# Substitutions in a minibinder against PTS glucose transporter subunit IIB

The target was PTS glucose transporter subunit IIB from Mycoplasmopsis pullorum.

Target sequence: MLLKDKIKMIFLTIITFGLIWIKWTKMKNSNLENSFYVANKLPFKMEQFYAIIPKESILSISNTHIRTNITVADASKVAIEELQKLKNVTGVVVMSNKISLVLNEYAPVLAQELLKQKGENNV

Starting binder: SMVVRAARALIRRVEAEIRDFRRRLAEEGVTEGIKRRARELGRKLSGRVPTLGEYAAQLNLDDPEQRQVKQEIDAALEKILDFWDLAYLVLN

All structures and binding effects described here were predicted by computation, and none was measured.

## Step 1: G53Q

With G53Q, in helix 2, the binder was predicted to bind far better than the starting design. Gly53 had made no steady contact with the target, whereas Gln53 hydrogen-bonded to the backbone of Val94, in a target strand. A glutamine amide suits an exposed backbone group, and replacing glycine may also have steadied the helix. The pose shifted, and binder Asp85 lost its packing and backbone hydrogen bond with target His65, apparently an affordable loss. This design became the incumbent.

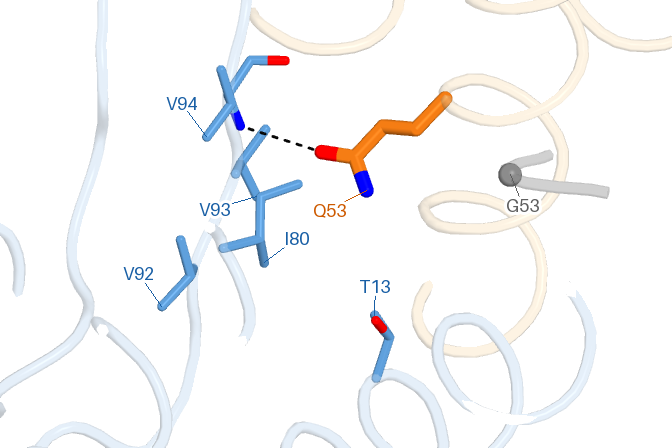
G53Q is shown with the old residue in gray, the new side chain in orange and target residues, including Val92, Val93 and Val94, in blue. Only one of the repeated predictions is pictured each time, with dashes for its possible hydrogen bonds; the text goes by what most predictions agree on, which may be fewer bonds.

## Step 2: D82N

The helix 3 substitution D82N left predicted binding about the same. Binder Asp82 had formed a salt bridge with target Arg67, and Asn82 hydrogen-bonded to that arginine instead. A neutral polar partner of similar size seemed sufficient, perhaps because binder Asp85 still offered the arginine a negative charge. The incumbent kept Asp82.

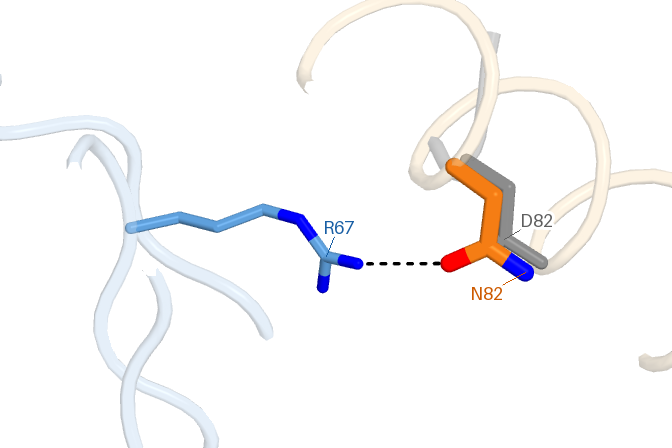
D82N is shown beside target Arg67.

## Step 3: P50K+K70Q

The pair P50K+K70Q was predicted to bind worse than the incumbent. In binder helix 2, Pro50 had rested against target Ile10 and Thr13, while Lys50 found no lasting partner. In helix 3, Lys70 had only grazed target Ser96, and Gln70 packed against it. The binder moved, and its Asp85 regained the contacts with target His65.

Trading a compact nonpolar ring for a flexible, charged side chain may have cost useful packing, but this step could not separate the two substitutions. Neither was kept.

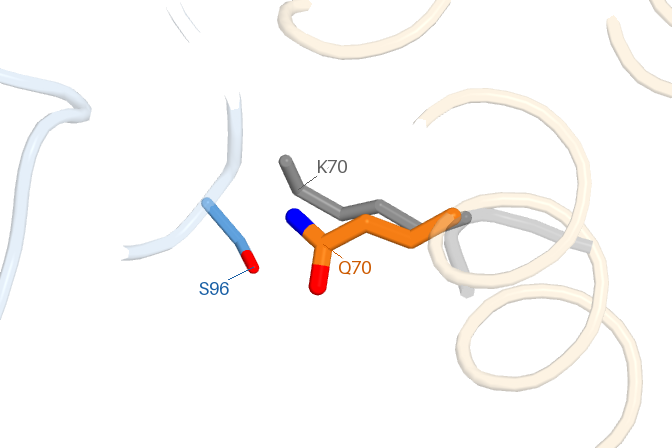
K70Q is shown next to target Ser96.

## Step 4: S46V+K70Q

Predicted binding was also worse with S46V+K70Q. Ser46, in binder helix 2, had touched target Phe17, and Val46 reached both Phe17 and Ile14. Binder Gln70 again lay against target Ser96, and binder Asp85 recovered its packing and backbone hydrogen bond with target His65.

These added contacts did not explain the decline. Valine's modest helix propensity could have mattered, as could K70Q, which this variant shared with the previous one. The incumbent stayed.

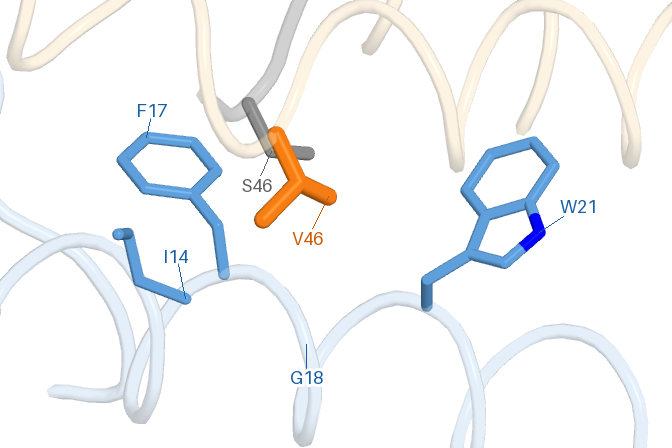
S46V is shown with target Ile14, Phe17, Gly18 and Trp21.

## Step 5: S46F+W84L

Combining S46F+W84L gave a design that was predicted to bind better. Binder Ser46 and Trp84, on helices 2 and 3, had both leaned on target Phe17. In the shifted pose, Phe46 lay against target Gly91 and Leu84 just brushed target Ile66.

A strand glycine leaves the backbone accessible to a flat aromatic ring, and removing the bulky tryptophan may have let the helices settle differently. Neither substitution was tried alone, so the credit belonged to the pair. Both joined G53Q in the new incumbent.

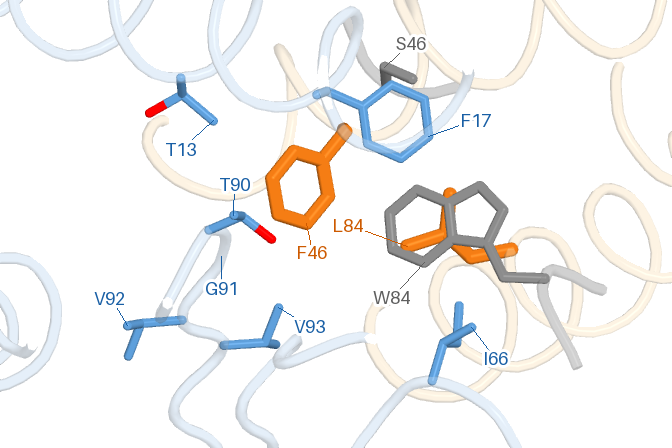
S46F+W84L is shown among target residues including Phe17, Ile66 and Gly91.

## Step 6: K70Q

On its own, K70Q was predicted to bind worse. Binder Gln70 once more turned a glancing contact with target Ser96 into closer packing, but the pose changed. Binder Phe46 left target Gly91, and binder Asp85 stopped packing against target Arg67, while binder Asp85 and Leu89 picked up contacts with target His65.

The contacts gained at the loops apparently did not repay those lost on the strands, and the lysine's charge may have mattered too. The result also suggested that K70Q had contributed to the declines in steps 3 and 4. Lys70 was retained.

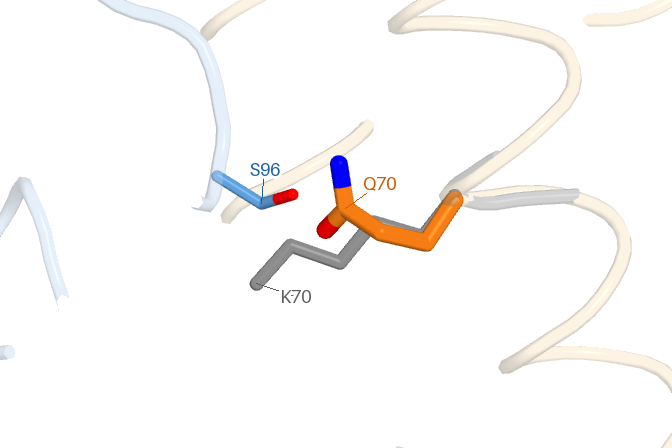
K70Q is shown near target Ser96, with the old binder laid onto the new pose.

## Step 7: E78Y+Y88F

Two helix 3 substitutions, E78Y+Y88F, made predicted binding worse. Binder Tyr78 still lay against target Met95 and Lys98, but could not replace the salt bridge from Glu78 to that lysine. Binder Phe88 preserved the packing of Tyr88 against target His65 and Ile66. As the pose shifted, target Arg67 lost its salt bridge to binder Asp82 and its packing with binder Asp85.

Lost charge pairing was a plausible cause, although a role for the missing Tyr88 hydroxyl could not be excluded. The pair was dropped.

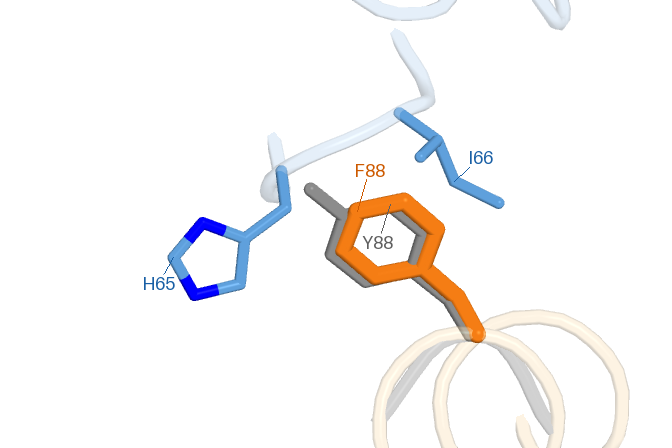
Y88F is shown with target His65 and Ile66, with the old binder superimposed on the new pose.

## Step 8: T51I+D85F

The T51I+D85F variant was predicted to bind far worse. Thr51, in binder helix 2, had no stable target contact. Asp85, in helix 3, had hydrogen-bonded to target Thr64 and formed a salt bridge with target Arg67, packing against both. The variant could not be placed reliably on the target, so its new contacts were unknown.

Phenylalanine can supply neither polar interaction, which made D85F the likelier culprit, though T51I was not tested separately. Both were discarded.

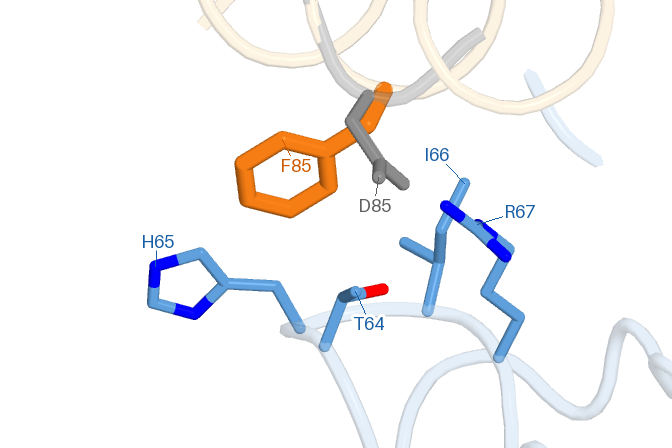
D85F is shown by target Thr64, His65, Ile66 and Arg67, with the variant laid onto the earlier design's pose.

## Step 9: K70N+L81W

With K70N+L81W, both in helix 3, predicted binding was again far worse. Binder Leu81 had nestled among target Arg67, Val93, Met95 and Ser100, whereas Lys70 only skimmed target Ser96. No dependable arrangement emerged for the variant. Tryptophan may have been too large for the leucine's site, but the shorter, neutral Asn70 could also have contributed. The incumbent was unchanged.

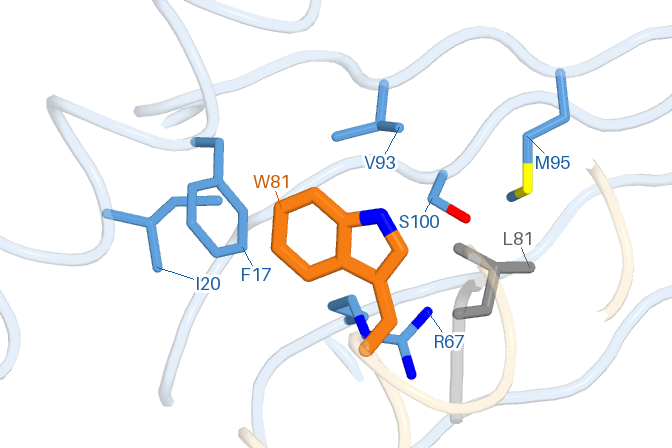
L81W is shown among target residues including Arg67, Val93, Met95 and Ser100.

## Step 10: D74S

The single substitution D74S was predicted to bind far worse. Asp74, in binder helix 3, had packed against target Met95 and hydrogen-bonded to both the backbone and side chain of target Ser96. Ser74 kept only a faint contact with the methionine. The pose moved as well, separating binder Glu78 from its packing with target Lys98, and binder Leu81 from target Ser100.

Serine probably lacked the reach and the paired oxygens with which aspartate held this loop. Asp74 stayed.

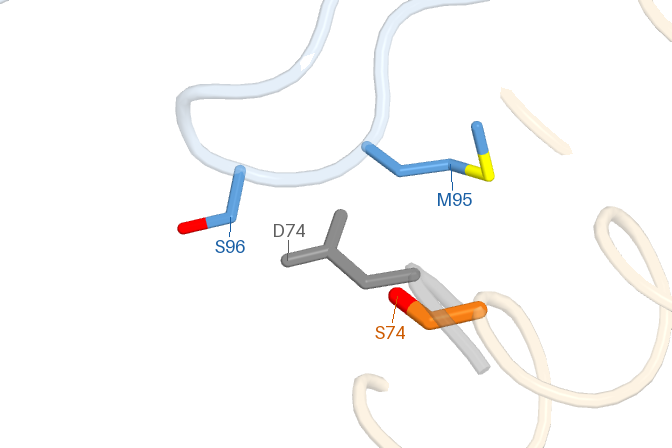
D74S is shown beside target Met95 and Ser96.

## Step 11: L91Q

After L91Q, near the end of helix 3, the binder was predicted to bind better. Leu91 had touched target Trp21 in the starting design, but had no steady contact in the incumbent, and Gln91 made none either. The pose shifted, yet direct contacts did not explain the gain. A polar side chain may simply have suited a position that no longer rested on the target. L91Q was carried forward in the new incumbent.

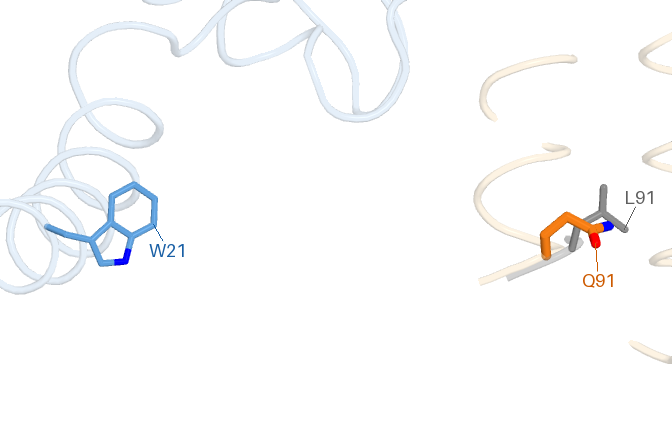
L91Q is shown with target Trp21.

## Step 12: P64A+L84H

P64A+L84H made no appreciable difference to predicted binding. Binder position 64, in helix 3, had no lasting target contact as either proline or alanine. Further along that helix, Leu84 had lightly touched target Ile66 and Val102, and His84 packed against the valine.

Binder Leu81 gained contact with target Met95, and binder Asp85 with target His65, while binder Lys70 lost the hydrogen bond it had by then formed with target Ser96. These changes may have been small or may have cancelled. Neither substitution was adopted.

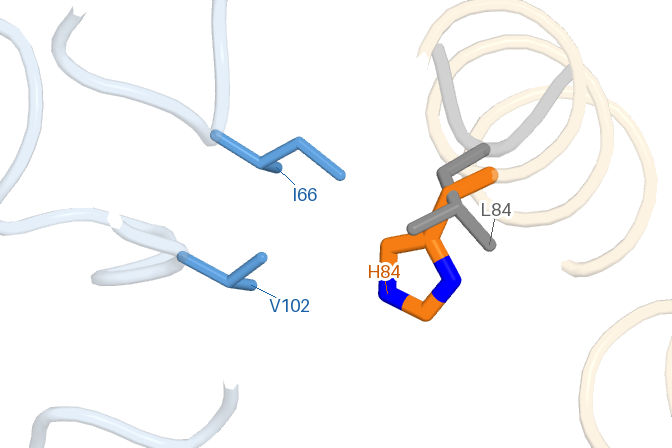
L84H is shown near target Ile66 and Val102.

## Step 13: Y88P

The binder carrying Y88P was predicted to bind worse. Its Tyr88, late in helix 3, had covered target His65 and Ile66, while Pro88 reached only the histidine. The pose changed, and binder Asp85 gained a backbone hydrogen bond with target His65. Proline offers less surface than tyrosine and tends to disrupt helices, and either effect could have outweighed that bond. The incumbent kept Tyr88.

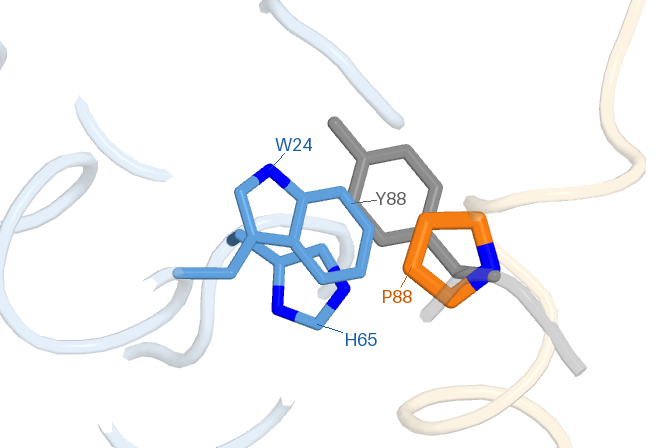
Y88P is shown with target Trp24 and His65, with the old binder overlaid on the new pose.

## Step 14: D85I

Predicted binding became far worse with D85I. Isoleucine removed the helix 3 carboxylate that had hydrogen-bonded to target Thr64 and paired with target Arg67, and the variant had no trustworthy pose to inspect.

Unlike step 8, this step isolated binder position 85. Both results fitted the inference that this polar patch needed a hydrogen-bonding, preferably acidic, partner and tolerated a hydrophobic one poorly. Asp85 was retained.

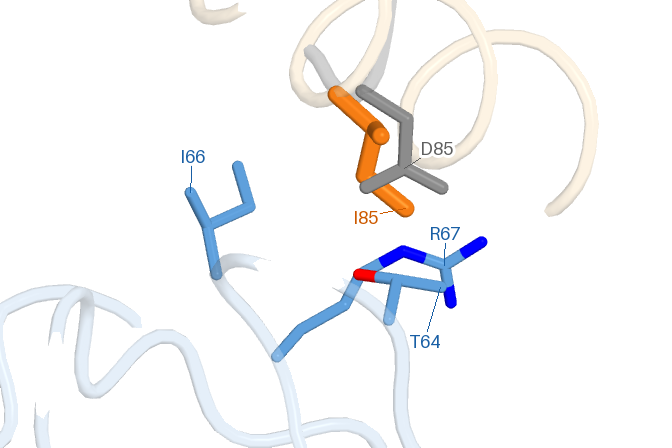
D85I is shown by target Thr64, Ile66 and Arg67, with the variant placed on the earlier design's pose.

## Step 15: Q53Y

In helix 2, Q53Y gave a design predicted to bind far worse. Binder Tyr53 still hydrogen-bonded to the backbone of target Val94, as Gln53 had, but the binder sat differently. Packing was lost between binder Val49 and target Val93, binder Glu78 and target Met95, and binder Asp85 and target Arg67.

The larger, stiffer tyrosine seemed to make the bond at the expense of the fit of both helices, so keeping the hydrogen bond was not enough. Gln53 stayed.

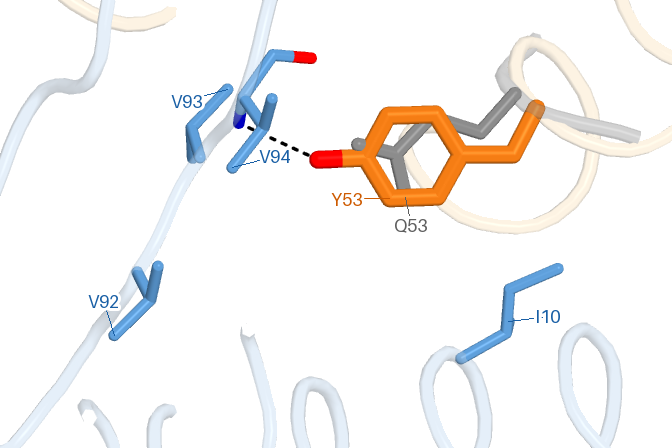
Q53Y is shown with target Ile10, Val92, Val93 and Val94, with the old binder laid onto the new pose.

## Step 16: L81E

L81E, in helix 3, was predicted to bind far worse than the incumbent. Binder Leu81 had packed against target Arg67, Val93 and Ser100. Glu81 still touched the first two, and added salt bridges to target Arg67 and Lys98 and a hydrogen bond to target Ser100. Binder Glu78 lost its packing against that lysine.

The new contacts looked attractive and did not account for the result by themselves. Partly burying a carboxylate beside a valine probably cost more in lost hydration than the salt bridges returned, and binder Glu78, Asp82 and Asp85 already crowded this face with negative charge. Leu81 was kept.

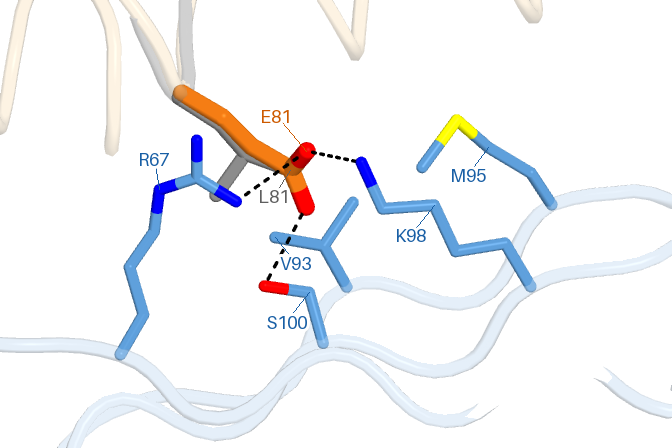
L81E is shown among target Arg67, Val93, Met95, Lys98 and Ser100.

## Step 17: L89F

The L89F variant was predicted to bind about as well as the incumbent. Leu89, near the end of binder helix 3, had only a marginal contact with target His65, and Phe89 had no consistent partner. Binder Leu81 gained packing against target Met95 without evident benefit. Position 89 appeared peripheral, and the substitution was not taken up.

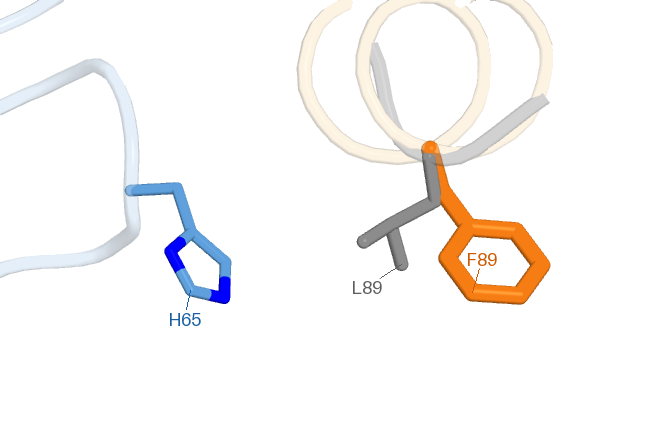
L89F is shown near target His65.

## The final design and what the predictions favored

The best design was the incumbent from step 11, carrying S46F+G53Q+W84L+L91Q. It was predicted to bind far better than the starting binder, with a confidently modelled interface.

Final binder: SMVVRAARALIRRVEAEIRDFRRRLAEEGVTEGIKRRARELGRKLFGRVPTLQEYAAQLNLDDPEQRQVKQEIDAALEKILDFLDLAYLVQN

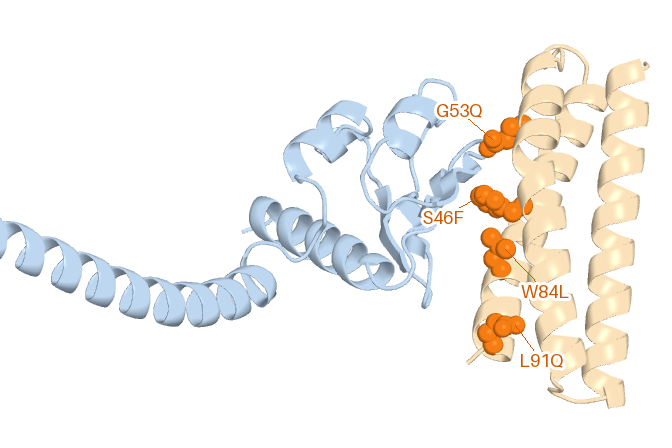
The final complex is shown with the target in pale blue, the binder in pale orange and the side chains that differ from the start as orange spheres.

The predictions favored a helix 3 face with a hydrophobic center and acidic flanks. Binder Leu77 and Leu81 covered the strand surface around target Val93. On one side, binder Asp74 held the target's Met95 and Ser96 loop, supported by binder Lys70, while binder Glu78 paired with target Lys98. On the other, binder Asp85 engaged target Thr64 and Arg67, and the ring of binder Tyr88 lay over target His65 and Ile66. Binder position 82 accepted aspartate or asparagine, and position 89 leucine or phenylalanine.

On helix 2, the largest predicted gain came from a flexible glutamine at position 53 reaching the backbone of target Val94, with binder Val49 packed nearby against target Val93. Binder Phe46 and Leu84 were favored as a pair, and a polar Gln91 helped without a steady contact of its own.

The predictions most strongly disfavored shortening binder Asp74 to serine, making Asp85 hydrophobic, putting an acid at position 81 and enlarging Gln53 to tyrosine. Glutamine at 70 and proline at 88 carried smaller penalties, while tryptophan at 81 and tyrosine at 78 were suspect only from paired substitutions. Extra contacts alone were a poor guide to predicted binding, which seemed to depend on side chains that suited their own patch without disturbing the fit elsewhere.